The target was the UPF0235 protein DESAM_22540, from the Desulfovibrionaceae. Its binding site spanned strands bearing aromatic and basic side chains, together with neighbouring, largely polar loops.

Target sequence: MSIVITELPSYIRPCGSRSWKLSVWVQPGARTEGVTGEYQGSVRVRINAPAVDNKANKALARFVAARLGLKNRNISIASGQTNRKKVLLVESDVEPHWDGIIPTGV

The starting design, an 80-residue helical minibinder: SLSEEELQKLVSDLRENVDFMLFEAGMSEKEAPRRGAEELAKPGTREMAKRMYESLLAEGKSESYAQEATSQAVFKLARQ

Co-folded model of the target and the binder:
């Protein structure tokens, strides 16, 4: 059973047979982590980490890996190291569970 | 002090962050960029942001810390 490829949102872009770029807007400092919606072609993600010293980057990678059913090492920051707009590189031999980071409504 | 390239990146990143923060505060996706651009067009705002960012780096804060704090300050001005 396959996921319908034409239904992947614009913020999930294949860039190789085992790699994808994921565009994210991060809201740091949240008590409850979650996927909260979309903004300008990116998925919005709340992270329970302060906005200092790259702690948000670590928390984001951990959150995304868990939501996709992957390990932390499958996720790296491709751009946006120092700002809230980020592009993550997802590399995995196993198909990521994309439903874990697609907003389904309020 | 910042190089010209670093200053250009700071200003670009501030615009994107402030636009997003305005959107998160309830402005539409179309209105937030207009308000953010309007605020950062003010010479006083740009000068304050530059000085704040440089001061925080001089105090030993990380680039991420300085950028977030400066973004929050500009965001507060843009909301008033």
């Amino acid at each position: 059973m396959s996921i319908v490829i034409t239904e992947l949102p614009s913020y999930i872009r294949p860039c190789g047979s085992r790699s994808w770029k994921l565009s994210v807007w991060v809201q740091p400092g949240a008590r409850t982590e979650g996927v909260t919606g979309e903004y300008q072609g990116s998925v919005r993600v709340r992270i329970n980490a302060p906005a200092v010293d790259n702690k948000a980057n670590k928390a984001l990678a951990r959150f995304v890996a868990a939501r996709l059913g992957l390990k932390n090492r499958n996720i790296s920051i491709a751009s946006g190291q120092t700002n809230r707009k980020k592009v993550l590189l997802v590399e995995s031999d196993v198909e990521p569970h994309w439903d874990g980071i697609i907003p389904t409504g309020v | 002090s910042l190089s010209e390239e670093e200053l250009q990146k700071l200003v670009s990143d501030l615009r994107e962050n402030v636009d997003f923060m305005l959107f998160e505060a309830g402005m539409s996706e179309k209105e937030a960029p207009r308000r953010g651009a309007e605020e950062l067009a003010k010479p006083g705002t740009r000068e304050m942001a530059k000085r704040m960012y440089e001061s925080l780096l001089a105090e030993g804060k990380s680039e991420s810390y300085a950028q977030e704090a400066t973004s929050q300050a500009v965001f507060k001005l843009a909301r008033q």

Each round made one or more replacements in the incumbent, the best binder up to that point. All structures, and all gains, losses and neutral effects, were computed estimates rather than measurements.

## Round 1: Phe23Ala

Phe23, in the binder's first helix, rested against target Tyr39 and Arg44. Replacing it with alanine was predicted to weaken binding greatly, and no reliable complex was obtained. A methyl group probably could not cover the surface that the ring had occupied.

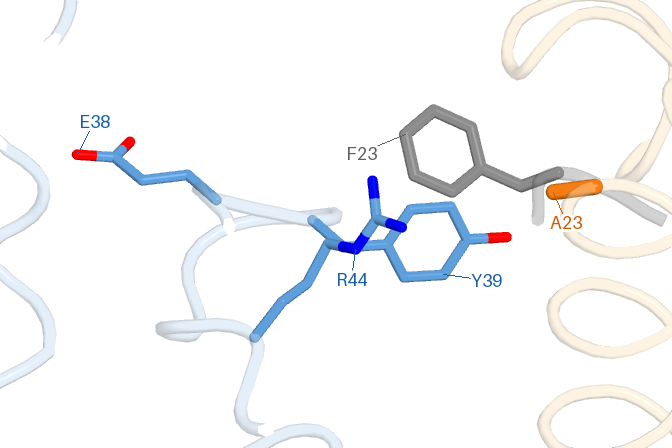
Phe23Ala beside target Glu38, Tyr39 and Arg44, with the old side chain gray, the new one orange and target residues blue. These views use one predicted model apiece and draw its polar contacts as dashes; the text goes by what most predictions agree on, which may be fewer bonds.

## Round 2: Ser64Asp and Gln67Phe

In the binder's fourth helix, Ser64 grazed target Ala51, Asp53 and Thr82, and Gln67 grazed Thr82 and Asn83. With Ser64Asp and Gln67Phe, predicted affinity rose, and the variant became the incumbent. Asp64 packed against target Val52 and hydrogen-bonded to the Asp53 backbone, Phe67 lay on Thr82 and Asn83, and binder Glu68 also reached Val52. A closer fit to these loops probably helped, although neither replacement was tested alone.

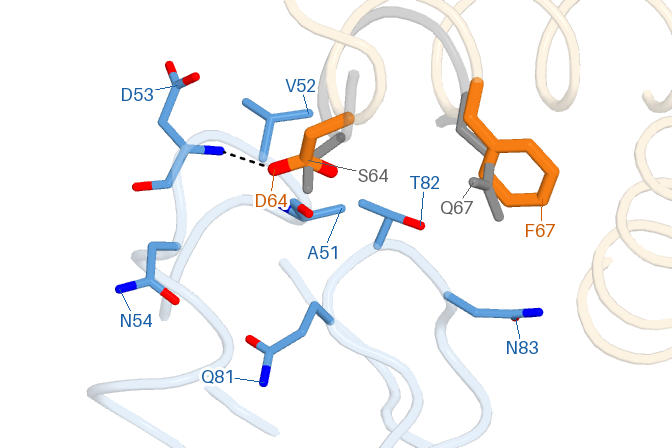
Ser64Asp and Gln67Phe with target Val52, Asp53, Thr82 and Asn83.

## Round 3: Ala41Ser

Ala41Ser altered a second-helix residue that had no persistent target contact. It was predicted to be neutral and was not kept. Serine made no lasting contact either, which probably explained the indifference.

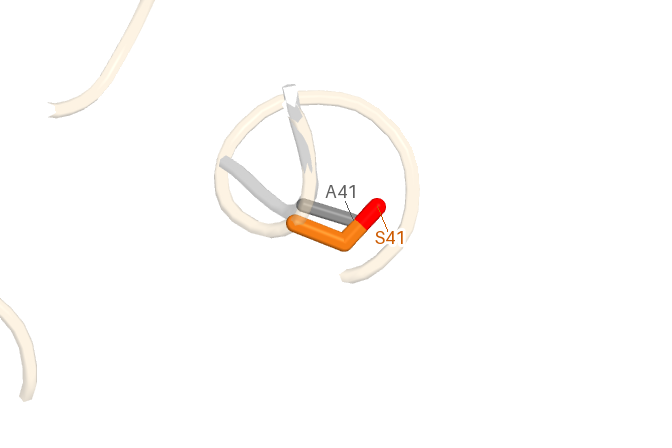
Ala41Ser, with no target residue near enough to be drawn.

## Round 4: Phe20His

Phe20His changed a first-helix ring nestled among target Trp25, Val26, Gln27, Tyr39, Arg44 and Arg84. Predicted affinity fell sharply, and the binder could not be placed with confidence. Histidine, though aromatic, is smaller and more polar, and was probably a poor substitute against the target's rings and arginine side chains.

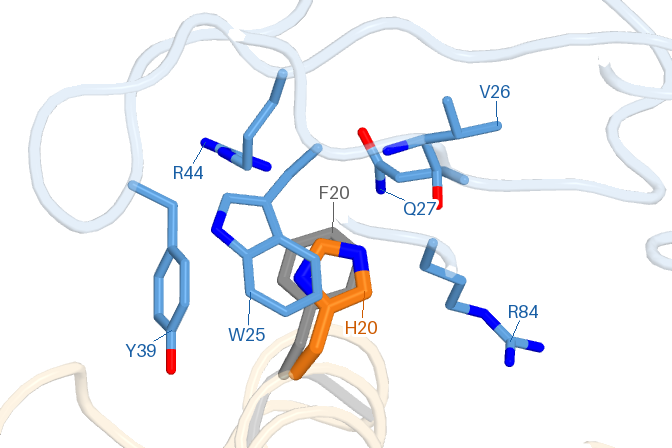
Phe20His, overlaid on the incumbent's pose, among target Trp25, Val26, Gln27, Tyr39, Arg44 and Arg84.

## Round 5: Glu29Tyr

From a binder loop, Glu29 leaned on target Tyr39 and hydrogen-bonded to the Gln40 backbone. Glu29Tyr was predicted to be strongly deleterious and left the binding mode uncertain. A bulky, rigid ring may have been unable to reproduce the flexible glutamate's approach to the backbone.

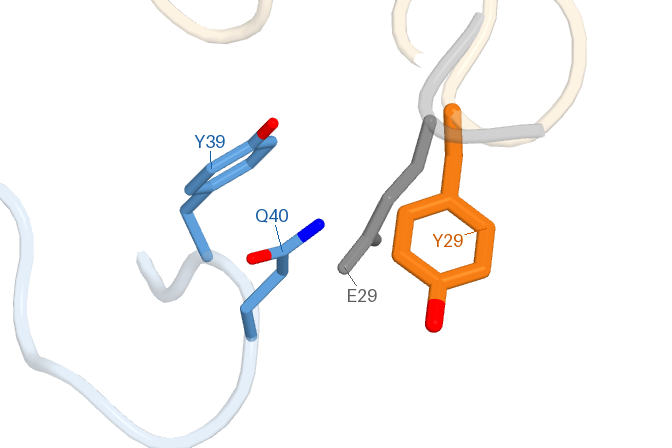
Glu29Tyr, overlaid on the incumbent's pose, beside target Tyr39 and Gln40.

## Round 6: Asp19Ala and Met21His

In the first helix, binder Asp19 brushed target Tyr39, while Met21 packed against target Arg84. Together, Asp19Ala and Met21His were predicted to weaken binding. Ala19 still brushed Tyr39, but His21 had no stable partner, and the binder shifted. Despite new contacts with target Thr82 and Gln40, binder Phe20, Phe23 and Glu68 lost their packing on Arg84, Arg44 and Val52, respectively. Loss of the methionine's support was a plausible cause, though not an isolated one.

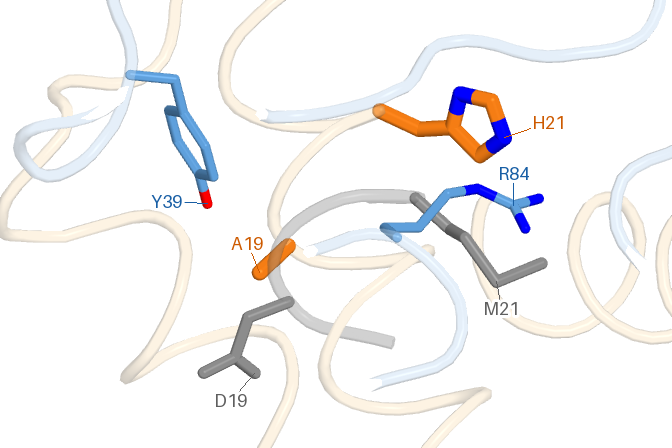
Asp19Ala and Met21His with target Tyr39 and Arg84.

## Round 7: Phe23Val

Phe23Val put a branched aliphatic group in place of the ring that covered target Tyr39 and Arg44. A large fall in predicted affinity followed, with no dependable model of the complex. Taken with the alanine result, this suggested that hydrophobicity was insufficient without the ring's reach or flat face.

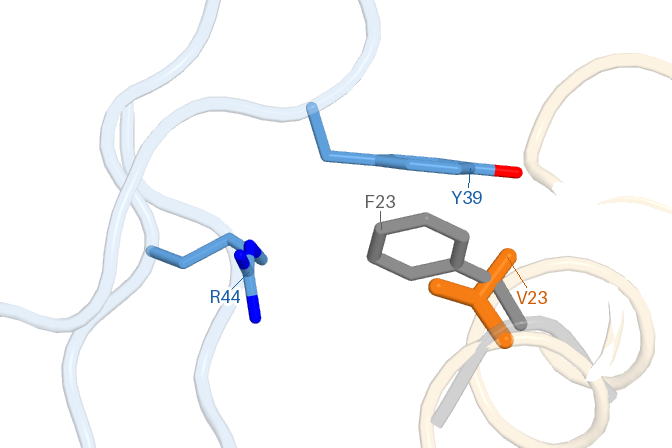
Phe23Val, overlaid on the incumbent's pose, against target Tyr39 and Arg44.

## Round 8: Phe23Ile and Asp64Trp

Phe23Ile changed the same ring, while Asp64Trp replaced the binder's link to target Val52 and the Asp53 backbone. The pair was predicted to be highly deleterious. No convincing complex emerged, perhaps because two separate parts of the interface had been disturbed at once.

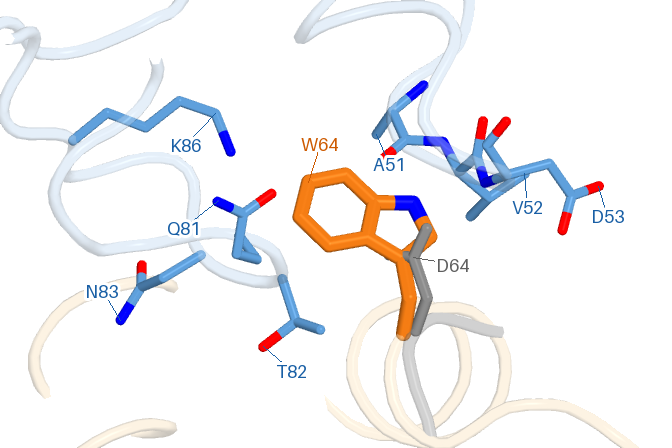
Asp64Trp, overlaid on the incumbent's pose, near target Ala51, Val52, Asp53 and Thr82.

## Round 9: Phe23Ile and Glu29Met

Phe23Ile was next combined with Glu29Met. Both original residues touched target Tyr39, and the glutamate also bonded to the Gln40 backbone. Predicted affinity fell steeply, and the binder's position was unresolved. The missing ring, the missing carboxylate or both could have been responsible.

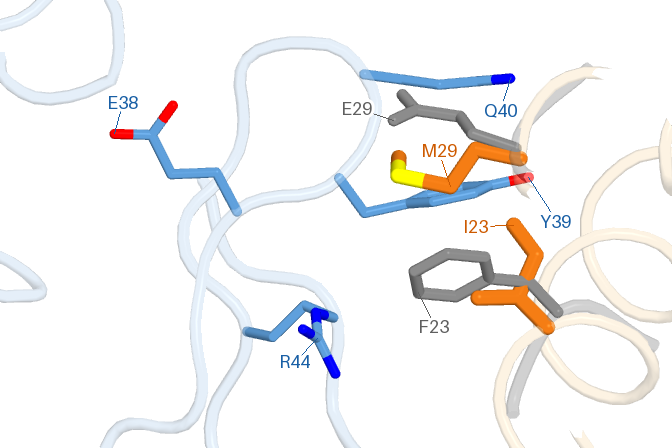
Phe23Ile and Glu29Met, overlaid on the incumbent's pose, with target Tyr39, Gln40 and Arg44.

## Round 10: Asn17Asp, Glu24Leu and Tyr65Phe

Binder Asn17 and Glu24 hydrogen-bonded to target Arg84 and Gln27, respectively, and binder Tyr65 just reached Val52. Their replacement by aspartate, leucine and phenylalanine was predicted to weaken binding severely. Leucine could not have preserved a side-chain hydrogen bond, but without a trustworthy structure the cause remained open.

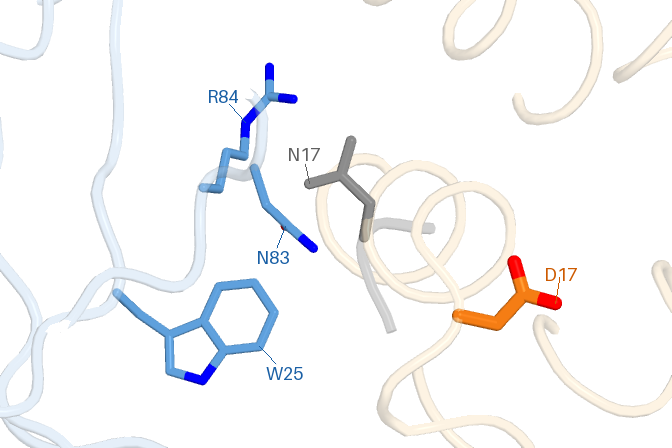
Asn17Asp, overlaid on the incumbent's pose, near target Trp25, Asn83 and Arg84.

## Round 11: Asp19Val, Phe23Val and Asp64Ser

Asp19Val and Phe23Val changed two neighbours of target Tyr39, and Asp64Ser restored the starting residue beside target Val52 and Asp53. The combination was predicted to be very deleterious and gave no reliable pose. Phe23Val had done as much alone, so little could be inferred about the others.

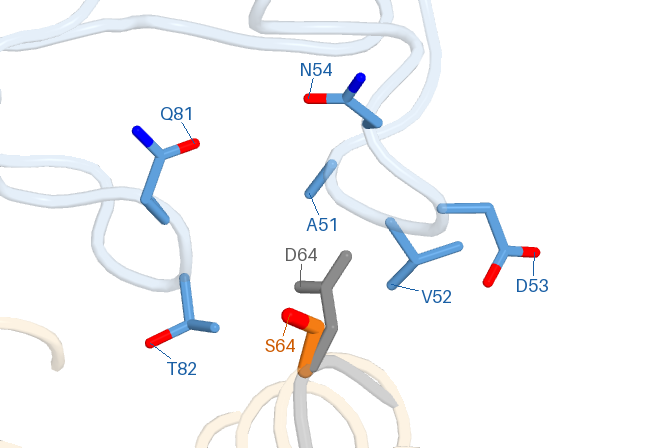
Asp64Ser, overlaid on the incumbent's pose, beside target Val52, Asp53, Asn54 and Thr82.

## Round 12: Phe20Glu, Glu29Ser and Phe67Thr

Phe20Glu removed the ring beside target Trp25 and Tyr39, Glu29Ser shortened the partner of target Gln40, and Phe67Thr removed the ring on target Thr82 and Asn83. Predicted affinity fell. Ser29 and Thr67 made only glancing contacts, but Glu20 still packed against Trp25 and Tyr39, hydrogen-bonded to target Gln27, and formed salt bridges with Arg44 and Arg84. Such charge pairing may explain why the loss was milder than with Phe20His.

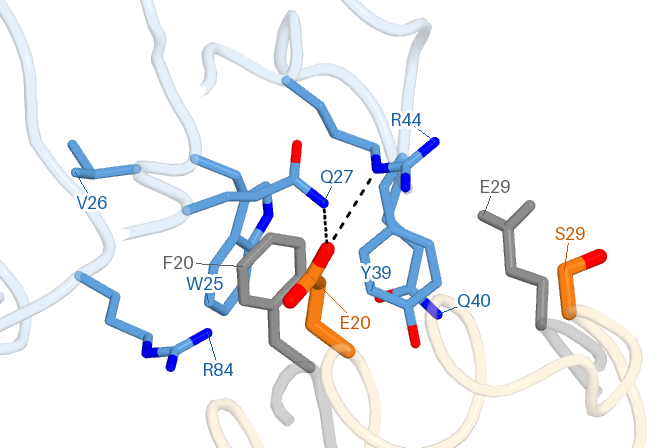
Phe20Glu and Glu29Ser with target Trp25, Gln27, Tyr39, Gln40, Arg44 and Arg84.

## Round 13: Phe23Val and Tyr65Arg

Phe23Val, at the contact with target Tyr39 and Arg44, was paired with Tyr65Arg, at a light contact with target Val52. Binding was predicted to weaken greatly, and no clear arrangement was found. The valine could have accounted for this, leaving the arginine's effect unknown.

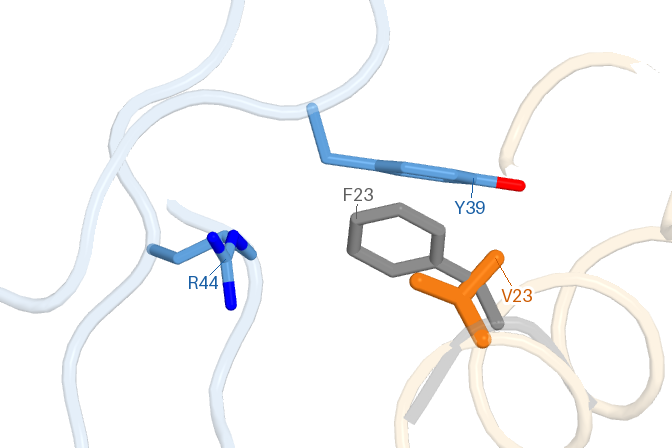
Phe23Val, overlaid on the incumbent's pose, beside target Tyr39 and Arg44.

## Round 14: Asp19Gly

Asp19Gly removed the side chain of a residue that only skimmed target Tyr39. The replacement was predicted to be beneficial and was carried forward. Gly19 remained in light contact with Tyr39, while the backbone of binder Glu29 gained a hydrogen bond to target Gln40. Glycine usually destabilizes a helix, but here its small size may have let the binder settle closer.

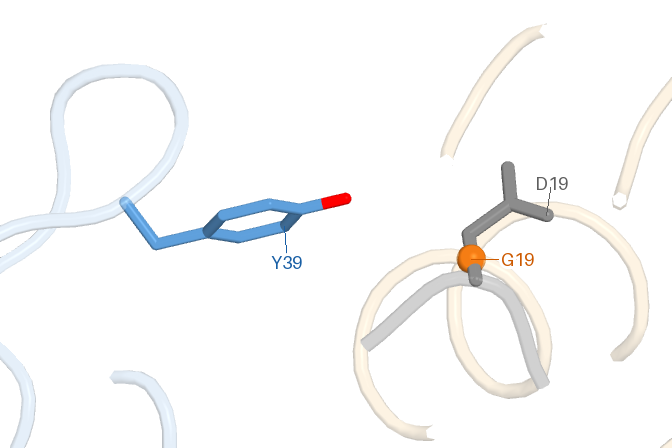
Asp19Gly next to target Tyr39.

## Round 15: Asp13Leu, Asn17Gln and Pro33Leu

Binder Asp13 had no lasting contact, Asn17 now grazed target Trp25, Asn83 and Arg84, and Pro33, in the second helix, grazed target Tyr39 and Gln40. With Asp13Leu, Asn17Gln and Pro33Leu, predicted affinity fell far below the incumbent's. No secure pose was obtained, and the faint original contacts did not explain so large a loss.

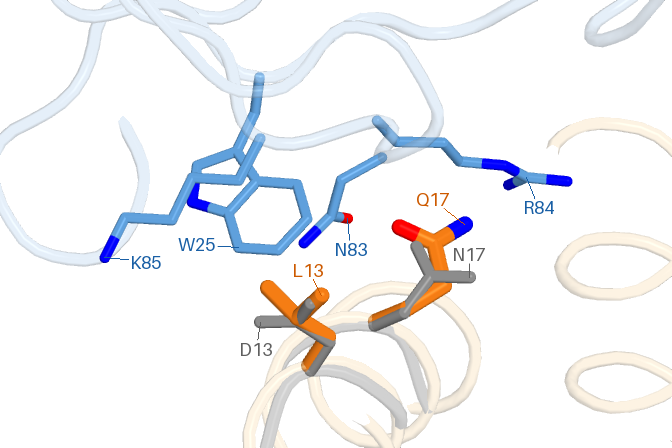
Asn17Gln and Asp13Leu, overlaid on the incumbent's pose, near target Trp25, Asn83, Arg84 and Lys85.

## Round 16: Glu16Arg, Phe23Pro and Glu68Arg

Glu16Arg and Glu68Arg reversed charges that had formed salt bridges with target Lys85 and Arg84, and Phe23Pro removed the ring on target Tyr39 and Arg44. The set was predicted to be severely deleterious, with no credible complex. Charge repulsion, lost packing and distortion of the helix by proline were all plausible contributors.

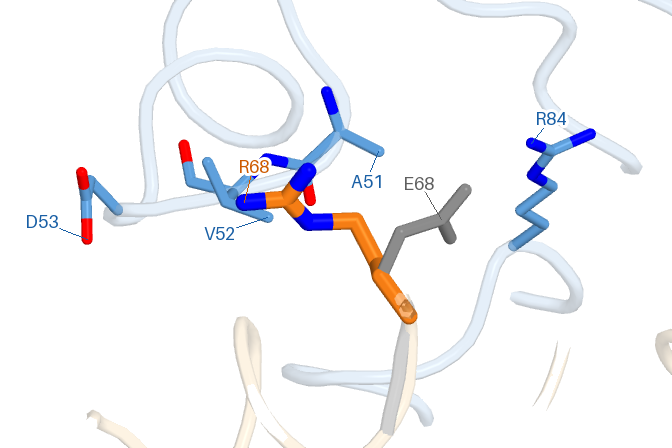
Glu68Arg, overlaid on the incumbent's pose, with target Ala51, Val52, Asp53 and Arg84.

## Round 17: Pro43Glu, Glu63Lys and Ser71Ile

Pro43Glu, in the third helix, and Glu63Lys and Ser71Ile, in the fourth, replaced residues with no consistent target contact. They were predicted to strengthen binding, and all entered the incumbent. Only Lys63 reached the target, brushing Thr82. Elsewhere, binder Asp13 and Asn17 gained hydrogen bonds to target Asn83, Asn17 packed against target Trp25, and binder Phe20 lost its packing on Arg84. The new side chains' contacts did not explain the gain, which may have arisen indirectly through the helices.

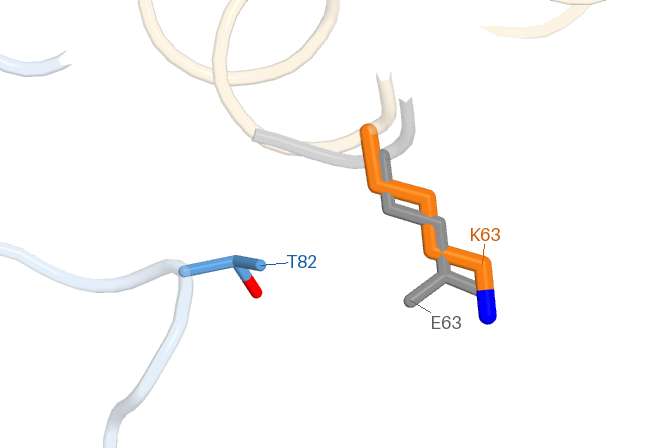
Glu63Lys near target Thr82.

## Round 18: Gly19Met and Glu29Met

The backbone of binder Gly19 now hydrogen-bonded to target Tyr39, while Glu29 packed against that tyrosine and bonded to target Gln40. When both became methionine, predicted affinity fell sharply. Each methionine merely grazed Tyr39, and the bonds from binder Asp13 and Glu24 to target Asn83 and Gln27 also vanished. Added bulk, loss of the carboxylate or both probably disrupted a close polar fit.

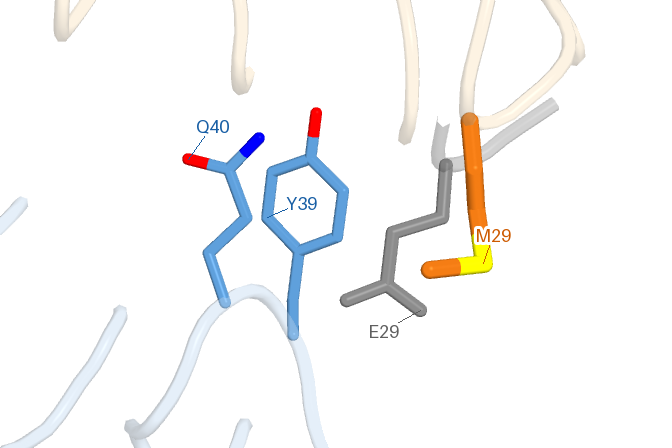
Glu29Met beside target Tyr39 and Gln40.

## The resulting design

The best design came from round 17 and carried Asp19Gly, Pro43Glu, Glu63Lys, Ser64Asp, Gln67Phe and Ser71Ile. Its predicted affinity was far above that of the starting design, and its interface was modelled with confidence.

Final sequence: SLSEEELQKLVSDLRENVGFMLFEAGMSEKEAPRRGAEELAKEGTREMAKRMYESLLAEGKSKDYAFEATIQAVFKLARQ

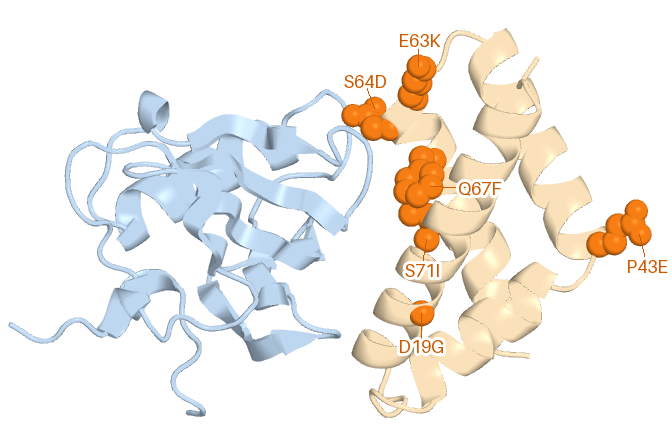
The final complex, with the target pale blue, the binder pale orange and side chains that differ from the start as orange spheres.

The predictions favored phenylalanine at binder positions 20 and 23, covering the target surface around Trp25, Tyr39 and Arg44. Beside these rings, they favored glycine at 19 and a glutamate at 29 able to reach the target's Gln40 backbone. Single replacements supported each of these preferences.

On the target's loops, binder Asp64 and Phe67 were favored as a pair, despite the like charge of nearby target Asp53. The best model also retained glutamates at 16 and 68 opposite target Lys85 and Arg84, hydrogen-bonding side chains at 13, 17 and 24, and packing from Met21 and Tyr65, although none was tested alone. The predictions argued most clearly against small or branched aliphatic residues at 23, histidine at 20 and tyrosine at 29, and more tentatively against bulk at 19 or positive charges facing the target's basic residues.